The starting design was a 63-residue minibinder that laid two strands along its target, a fimbrial protein from an unclassified Cetobacterium.

Target sequence: MRYKKLFLLIFLIFSTSIFSNENLEFKVKLNLLSPLLLRVDKTMDFGVLKKGMSVEKEALIVATGNEGQGYKITINEGKEAQLVSENNSDSIIPVKLSFKEARGIFTDKPEEFKLKGLAEYANNAKLSSGKYTGDITVRICYN

Starting binder sequence: SIEEQVEAIVARVEAELAARGLKKIKRGPYKVEIEPDDDGGVVTIELTYEPIEIELTIRLTAS

Predicted starting complex, target first:
């Protein structure tokens, strides 16, 4: 069934529902009011940790938004995150974070932040062997 | 129907925004405009969103 020039919305909807072979082009206009974008490194990998080791790794946080608009970046875990053993949920390696909050005003360029994490395997710790995982949740909003 | 196709497209757009970390958005009005033609037509869907909050996760690993 073909589309006609004097088509009404209700008539078009009814017609296209019955016959799916029409040559319709769909265009999407996406308006983001006060566009806000966040990008983070996917992982912070401390590698193999042994008693007495301290390993520092970085993750890049990149934010963009409307020039001149204030923003706040927050780390949900505050200044301390955790690596938890997959074999033993009571076996935890602490990770100290370099900041829990950052504020600024967007420019015409991406805003970049380096989040440092320090994993410390204390000499007196009794930790399970195996794989450890954890998460850091990075949040951004306008202020 | 056009309505069903519009709804599917909107759902896909919103799913992609959520996958990109838009945890909270405010939906504005949306508009659907239809420009008929002899052989088909153009359906324009105008979507308006206001990002409120974005959350992303950094995975920590060690062995």
């Amino acid at each position: 069934m073909r589309y006609k020039k004097l088509f009404l919305l209700i008539f078009l909807i009814f017609s296209t529902s019955i016959f799916s072979n029409e040559n319709l082009e769909f265009k999407v206009k996406l308006n983001l009011l006060s566009p806000l974008l966040l990008r983070v490194d996917k992982t912070m990998d401390f590698g193999v940790l042994k008693k007495g080791m301290s390993v520092e790794k970085e993750a890049l946080i990149v934010a963009t938004g409307n020039e001149g608009q204030g923003y706040k970046i927050t780390i949900n875990e505050g200044k301390e995150a955790q690596l938890v053993s997959e074999n033993n949920s009571d076996s935890i390696i602490p990770v100290k974070l370099s900041f829990k909050e950052a504020r600024g005003i967007f420019t015409d360029k991406p805003e970049e932040f380096k989040l440092k994490g320090l994993a410390e395997y204390a000499n007196n710790a009794k930790l399970s062997s195996g794989k450890y995982t954890g998460d850091i949740t990075v949040r951004i909003c306008y202020n | 129907s056009i309505e069903e196709q519009v709804e599917a497209i909107v759902a896909r757009v919103e799913a992609e925004l959520a996958a990109r970390g838009l945890k909270k958005i405010k939906r504005g009005p949306y508009k659907v405009e239809i420009e008929p033609d002899d052989d088909g037509g153009v359906v324009t869907i105008e979507l308006t969103y206001e990002p409120i909050e974005i959350e992303l996760t950094i995975r920590l690993t060690a062995s």

The binder's second strand paired with the target backbone from Glu25 to Leu33, while its helix rested against target Leu24 and Phe26. A short loop led into the third strand, which ran between target segments Leu36 to Leu49 and Tyr132 to Ile140. All structures and binding outcomes here were computed, and none was measured.

Each design was built on the best so far, called the reference. Residues belong to the binder unless assigned to the target.

## Design 1: positions 39 and 53

With glutamate in place of Asp39 and aspartate in place of Glu53, predicted binding fell. Glu39 gained a backbone hydrogen bond to target Asn23, and Asp53 kept the loop's salt bridge to target Arg139. However, Glu55 lost its bridge to that arginine and Lys24 came close to it, so a poorer charge balance may have been responsible.

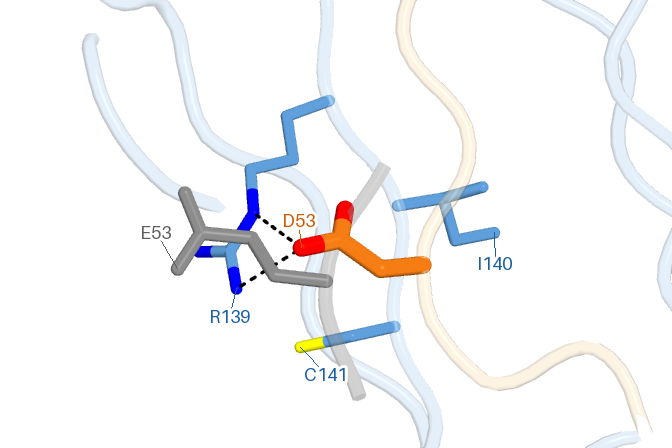
Aspartate (orange) in place of Glu53 (gray), beside target Arg139, Ile140 and Cys141 (blue). Each close-up shows one of several predicted models, with close polar atoms joined by dashes; the discussion ignores those that don't recur across predictions.

## Design 2: position 51

Relative to the reference, glycine in place of Pro51 seemed to strongly disfavor modelled complex formation. The proline had rested on target Leu36, and the variant could not be placed reliably. Glycine probably loosened the loop between the two binding strands, besides removing that contact.

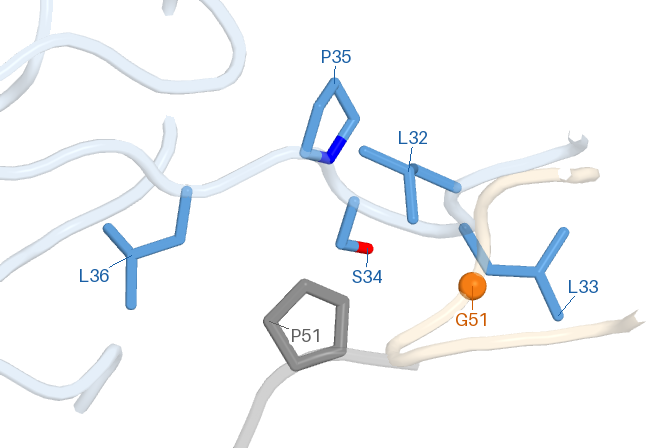
Glycine in place of Pro51, overlaid on the earlier pose near target Leu32 through Leu36.

## Design 3: positions 47 and 56

Phenylalanine in place of Leu47 and isoleucine in place of Leu56 had a severely detrimental effect on predicted binding. Leu47 had paired with target Lys29 and Asn31, and Leu56 had fitted against target Leu38, Arg39 and Val40. No trustworthy pose emerged, so the fault could have lain with the larger ring, the branching near the backbone, or both.

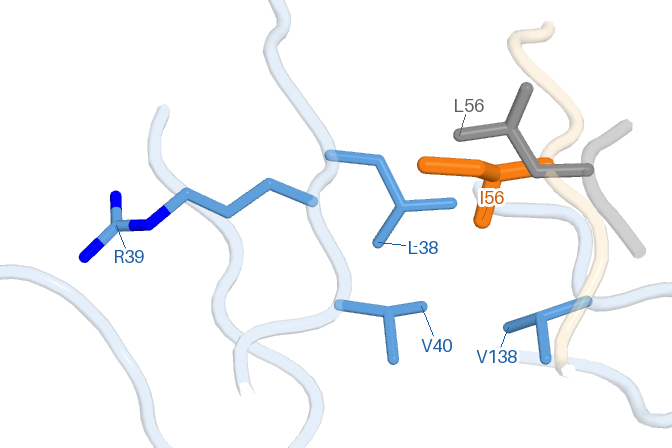
Isoleucine in place of Leu56, with target Leu38, Arg39, Val40 and Val138.

## Design 4: positions 36 and 54

The variant with arginine in place of Pro36 and threonine in place of Ile54 was expected to bind more tightly than the reference. Position 36 made no lasting target contact either way. At the start of the third strand, Ile54 had lain among target Leu36, Leu37, Leu38 and Ile140. Threonine kept the strand pairing and traded that packing for a hydrogen bond to the backbone of target Leu36, while Leu22 and Pro51 reached target Leu32. The hydroxyl plausibly helped, though it was not tested alone. Both changes were carried forward.

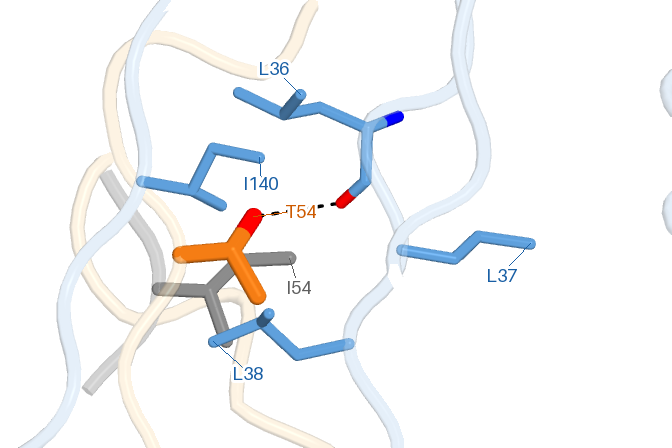
Threonine in place of Ile54, among target Leu36, Leu37, Leu38 and Ile140.

## Design 5: position 50

With alanine in place of Glu50, computed binding dropped. The loop glutamate had only grazed target Leu33, and alanine settled against it. However, Leu22 and Pro51 both came away from target Leu32, which may have outweighed the local gain.

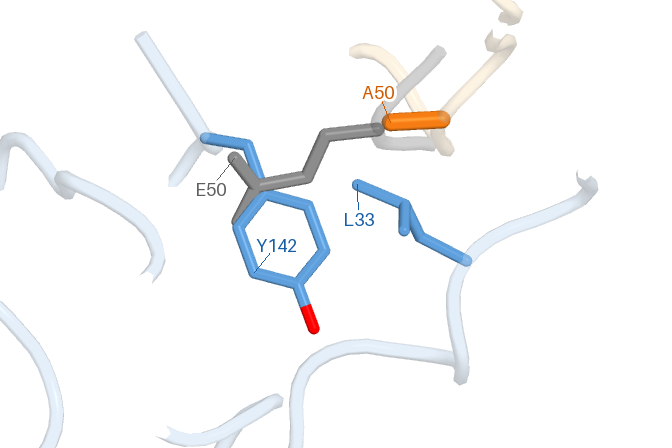
Alanine in place of Glu50 near target Leu33 and Tyr142, with the old binder overlaid on the new pose.

## Design 6: position 50

Isoleucine in place of Glu50 seemed to leave modelled complex formation essentially unaffected, and the reference stood. Like alanine, it met target Leu33 while Pro51 left target Leu32. This time Leu22 held its contact and Thr44 gained one with target Lys29, perhaps explaining why the larger side chain was tolerated.

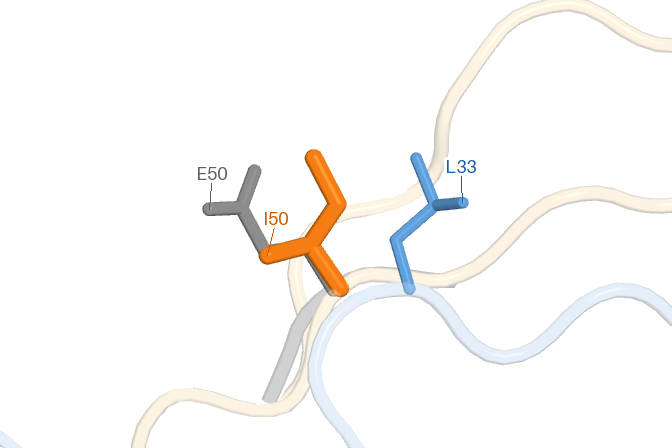
Isoleucine in place of Glu50, beside target Leu33.

## Design 7: position 53

The effect of arginine in place of Glu53 on predicted binding was detrimental. In this reference the glutamate only brushed target Leu36, Arg139 and Ile140. Its replacement brought a positive charge close to target Arg139, making repulsion the likely cause.

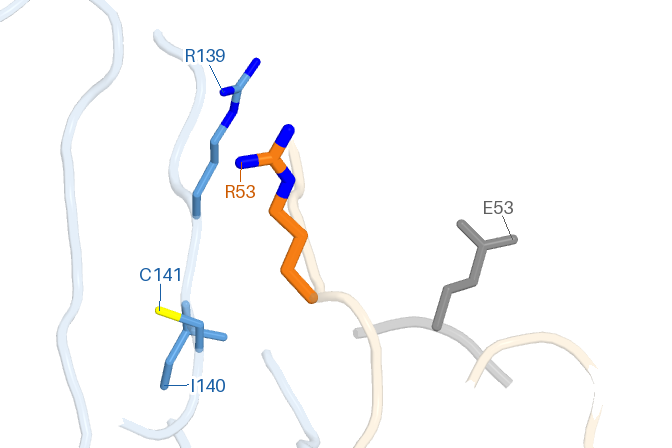
Arginine in place of Glu53 near target Arg139, Ile140 and Cys141, with the old binder overlaid on the new pose.

## Design 8: position 28

The variant with arginine in place of Gly28 was expected to hold the target more tightly, and it became the reference. Neither residue at this loop position contacted the target consistently. Nearby, Ile25 now met target Leu32, and Tyr30 lay against target Leu33 and hydrogen-bonded to target Gln69. Leu22 and Pro51 left target Leu32, and Gly41 lost a backbone bond to target Asn23. The benefit looked indirect, possibly because replacing a flexible glycine reshaped the loop.

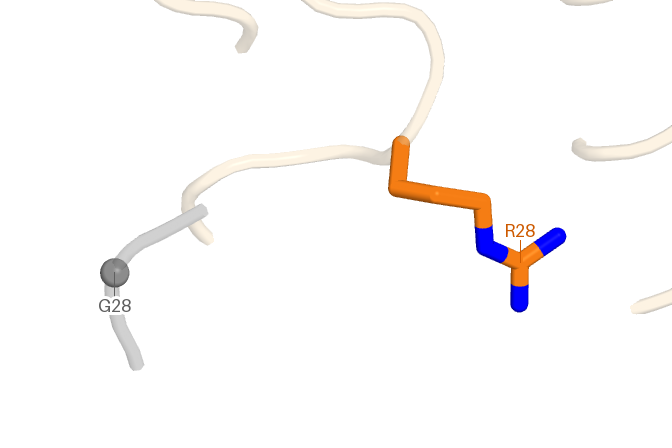
Arginine in place of Gly28, with the old binder overlaid on the new pose and no target residue near enough to draw.

## Design 9: positions 8 and 53

With glutamate in place of Ala8 and proline in place of Glu53, predicted binding rose. Position 8, on the helix, stayed out of the interface. Glu53 had by now been resting on target Cys141, and proline covered both that residue and target Arg139. Elsewhere, Leu22 reached target Leu6, Leu60 left target Val95, and Arg59 approached the like charge of target Lys131. Proline may have stiffened the entry to the third strand, but the two changes were not separated. Both were kept.

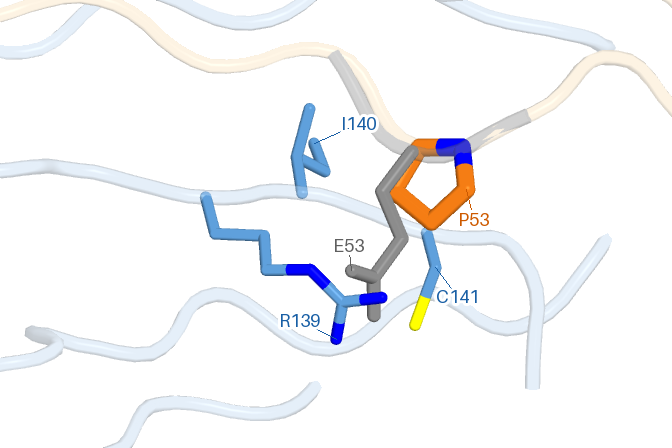
Proline in place of Glu53, beside target Arg139, Ile140 and Cys141.

## Design 10: positions 49 and 57

Glycine in place of Tyr49 and arginine in place of Thr57 appeared to weigh heavily against modelled complex formation. Gly49 kept the backbone bonds to target Asn31 and Leu33, but Arg57 exchanged threonine's packing against target Asp135 for glancing contacts. The helix lost touch with target Phe14, Val28 and Leu30, although Gly41 and Val42 gained contacts. Glycine generally destabilizes strands and threonine suits them, so either change could have contributed.

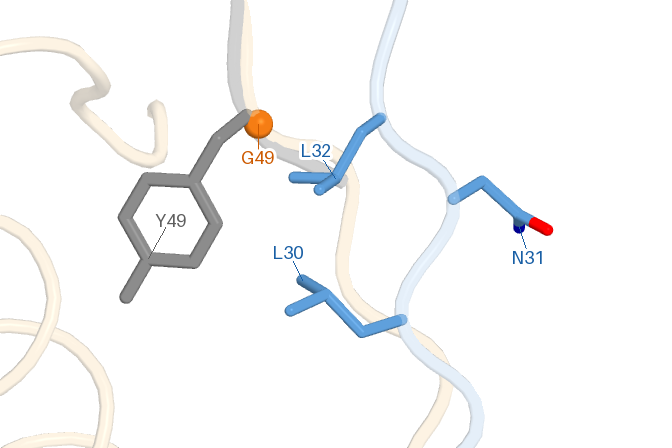
Glycine in place of Tyr49, alongside target Leu30, Asn31 and Leu32.

## Design 11: positions 25 and 50

Tryptophan in place of Ile25 and alanine in place of Glu50 had a roughly neutral effect on computed binding, and neither was kept. Tryptophan retained the contact with target Leu32, reached target Pro35 and hydrogen-bonded to the backbone of target Leu33. Ala50 met target Tyr142. Losses elsewhere, including the bond from Tyr30 to target Gln69, may have offset these gains. Alanine alone had been unfavorable in an earlier reference, so it could have masked a benefit from tryptophan.

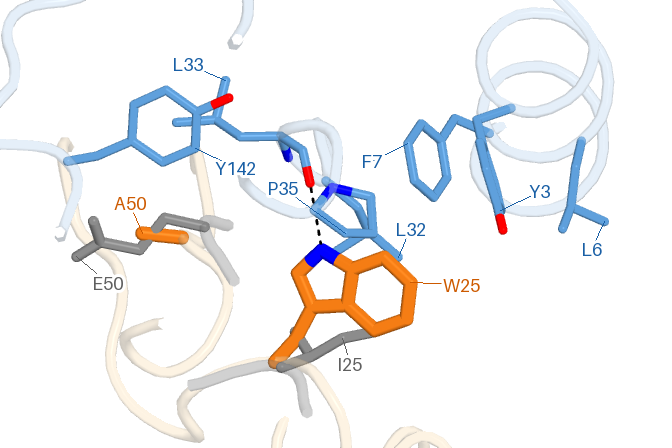
Tryptophan in place of Ile25 and alanine in place of Glu50, with target residues including Leu32, Leu33, Pro35 and Tyr142.

## Design 12: position 42

The variant with threonine in place of Val42 was expected to bind about as tightly as the reference, which stayed. This loop residue shifted from target Phe26 to target Lys27, a reasonable neighbor for a more polar side chain. New contacts, including a hydrogen bond from Arg28 to target Gln69, apparently balanced packing lost by Ile9 and Val13.

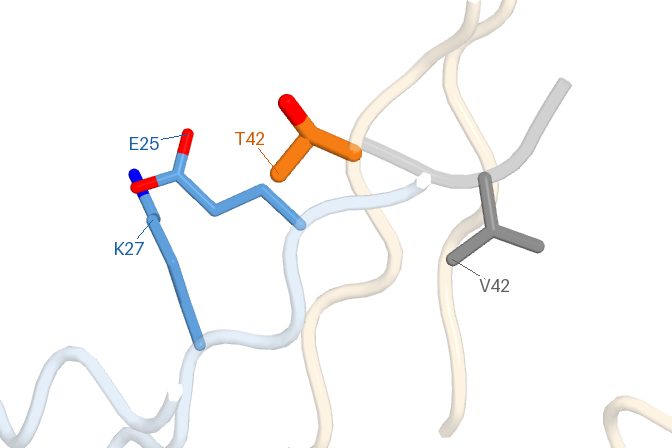
Threonine in place of Val42 near target Glu25 and Lys27, with the old binder overlaid on the new pose.

## Design 13: position 47

With tyrosine in place of Leu47, predicted binding fell sharply. Tyrosine preserved the strand pairing and the contact with target Leu30, and added one with target Val28. But Ile9 lost that same valine and Gln5 lost target Phe26, suggesting that the ring crowded the helix. This would also fit the earlier design containing phenylalanine here.

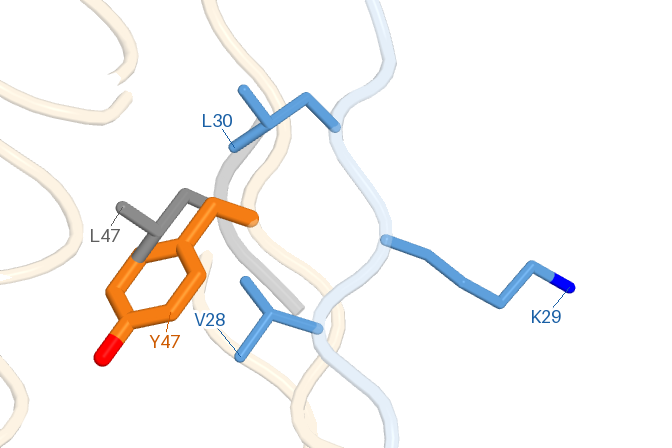
Tyrosine in place of Leu47, against target Val28, Lys29 and Leu30.

## Design 14: positions 30 and 54

Relative to the reference, tryptophan in place of Tyr30 and glutamate in place of Thr54 seemed to disfavor modelled complex formation. Trp30 touched target Leu33 and Gln69 but lacked tyrosine's hydrogen bond to the latter and its contact with target Tyr142. Glu54 kept the backbone pairing but lost the bond to target Leu36 and the packing against target Leu38. Either missing hydroxyl might have mattered, as might a charge among leucines.

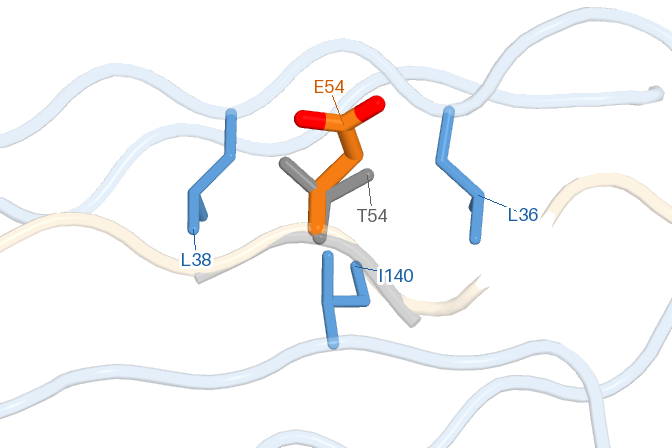
Glutamate in place of Thr54, near target Leu36, Leu38 and Ile140.

## Design 15: positions 5 and 14

The effect of arginine in place of Gln5 and aspartate in place of Glu14 on predicted binding was about neutral, and the reference was retained. Arg5 lay against target Phe26 as glutamine had, presumably because both offer a stretch of methylene groups. Position 14, also on the helix, had no regular target partner before or after.

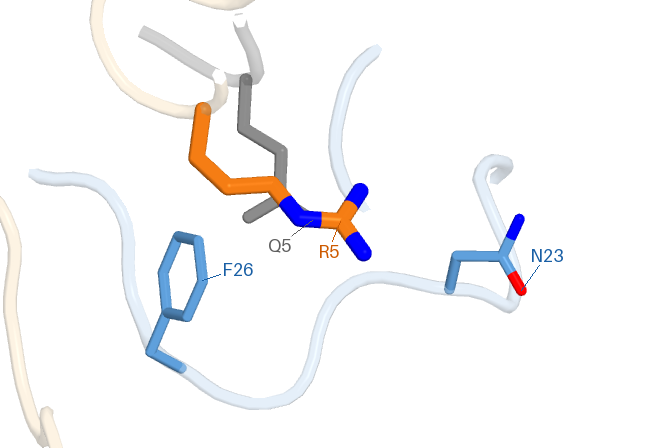
Arginine in place of Gln5, near target Asn23 and Phe26.

## Design 16: position 13

The variant with leucine in place of Val13 was expected to bind far more weakly. Both residues touched target Phe14 and Leu30, and the only loss was between Gln5 and target Phe26. The longer side chain may have shifted the helix, but the contacts did not explain so large a drop.

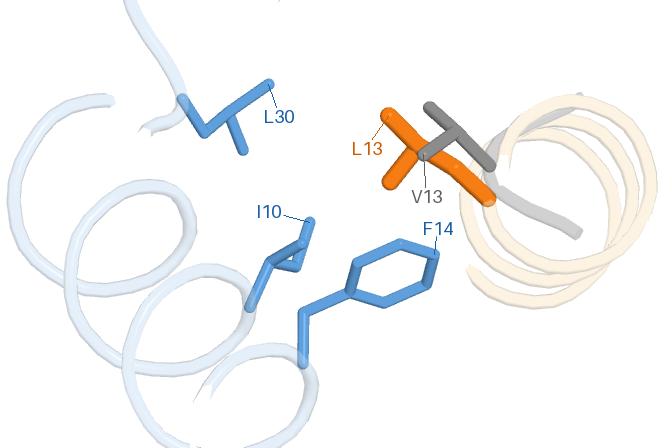
Leucine in place of Val13, with target Ile10, Phe14 and Leu30.

## Design 17: positions 34 and 42

With valine in place of Ile34 and threonine in place of Val42, computed binding stayed about level, and neither change was kept. Position 34, on the first strand, remained clear of the interface. Thr42 again moved from target Phe26 to Lys27, with much the same exchanges as when tried alone, so trimming Ile34 seemed to matter little.

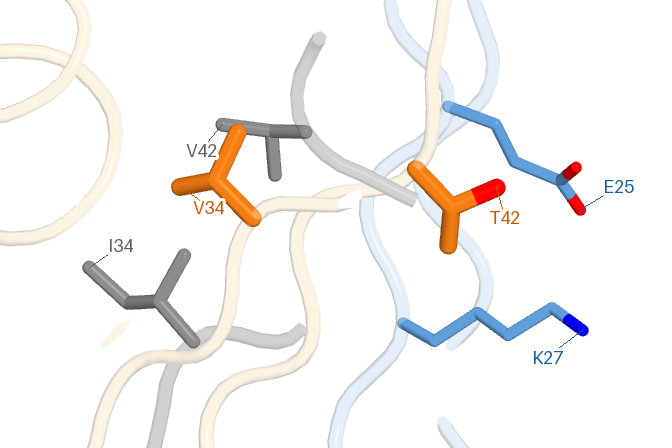
Threonine in place of Val42 and valine in place of Ile34, shown with target Glu25 and Lys27 and the old binder overlaid on the new pose.

## The final design

Design 9 was the best overall and was predicted to bind far better than the start, with a confidently modelled interface. It carried glutamate in place of Ala8, arginine in place of both Gly28 and Pro36, proline in place of Glu53, and threonine in place of Ile54.

Final sequence: SIEEQVEEIVARVEAELAARGLKKIKRRPYKVEIERDDDGGVVTIELTYEPIPTELTIRLTAS

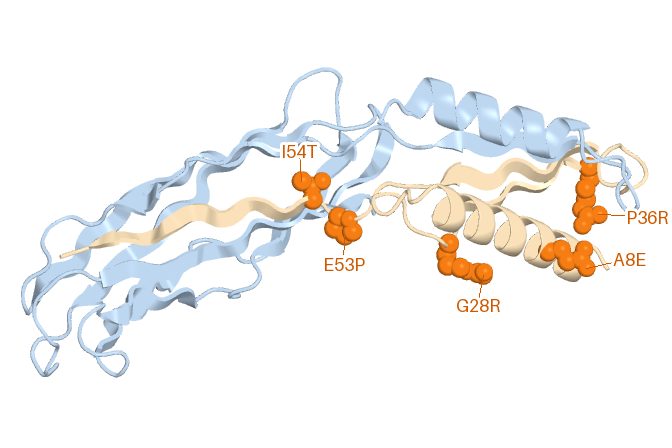
The final complex, with the target pale blue, the binder pale orange and the side chains that differ from the start as orange spheres.

## What this target wants

The predictions favored a binder built on backbone pairing along two strands, residues 43 to 49 and 54 to 62. On the latter, alternating nonpolar side chains at Leu56, Ile58, Leu60 and Ala62 met a surface including target Leu38, Val40, Met44, Leu83 and Ile136. Between them, Glu55 formed a salt bridge with target Arg139 and Thr61 a hydrogen bond with target Asp45. Where the helix and second strand met target Phe14, Phe26, Val28 and Leu30, the models preferred the existing aliphatic fit, particularly valine at 13 and leucine at 47.

Around the connecting loop, they favored proline at 51 and, with less certain individual credit, proline at 53 and a small hydrogen-bonding threonine at 54. Arginine was preferred to glycine at 28, apparently for how it presented Ile25 and Tyr30. Positions 5, 14, 34 and 42 tolerated the changes tried.

The predictions argued against an aromatic ring at 47, leucine at 13, glycine at 51, alanine alone at 50 and a positive charge beside target Arg139. Glycine at 49 with arginine at 57, and tryptophan at 30 with glutamate at 54, were also disfavored, though only tested as pairs.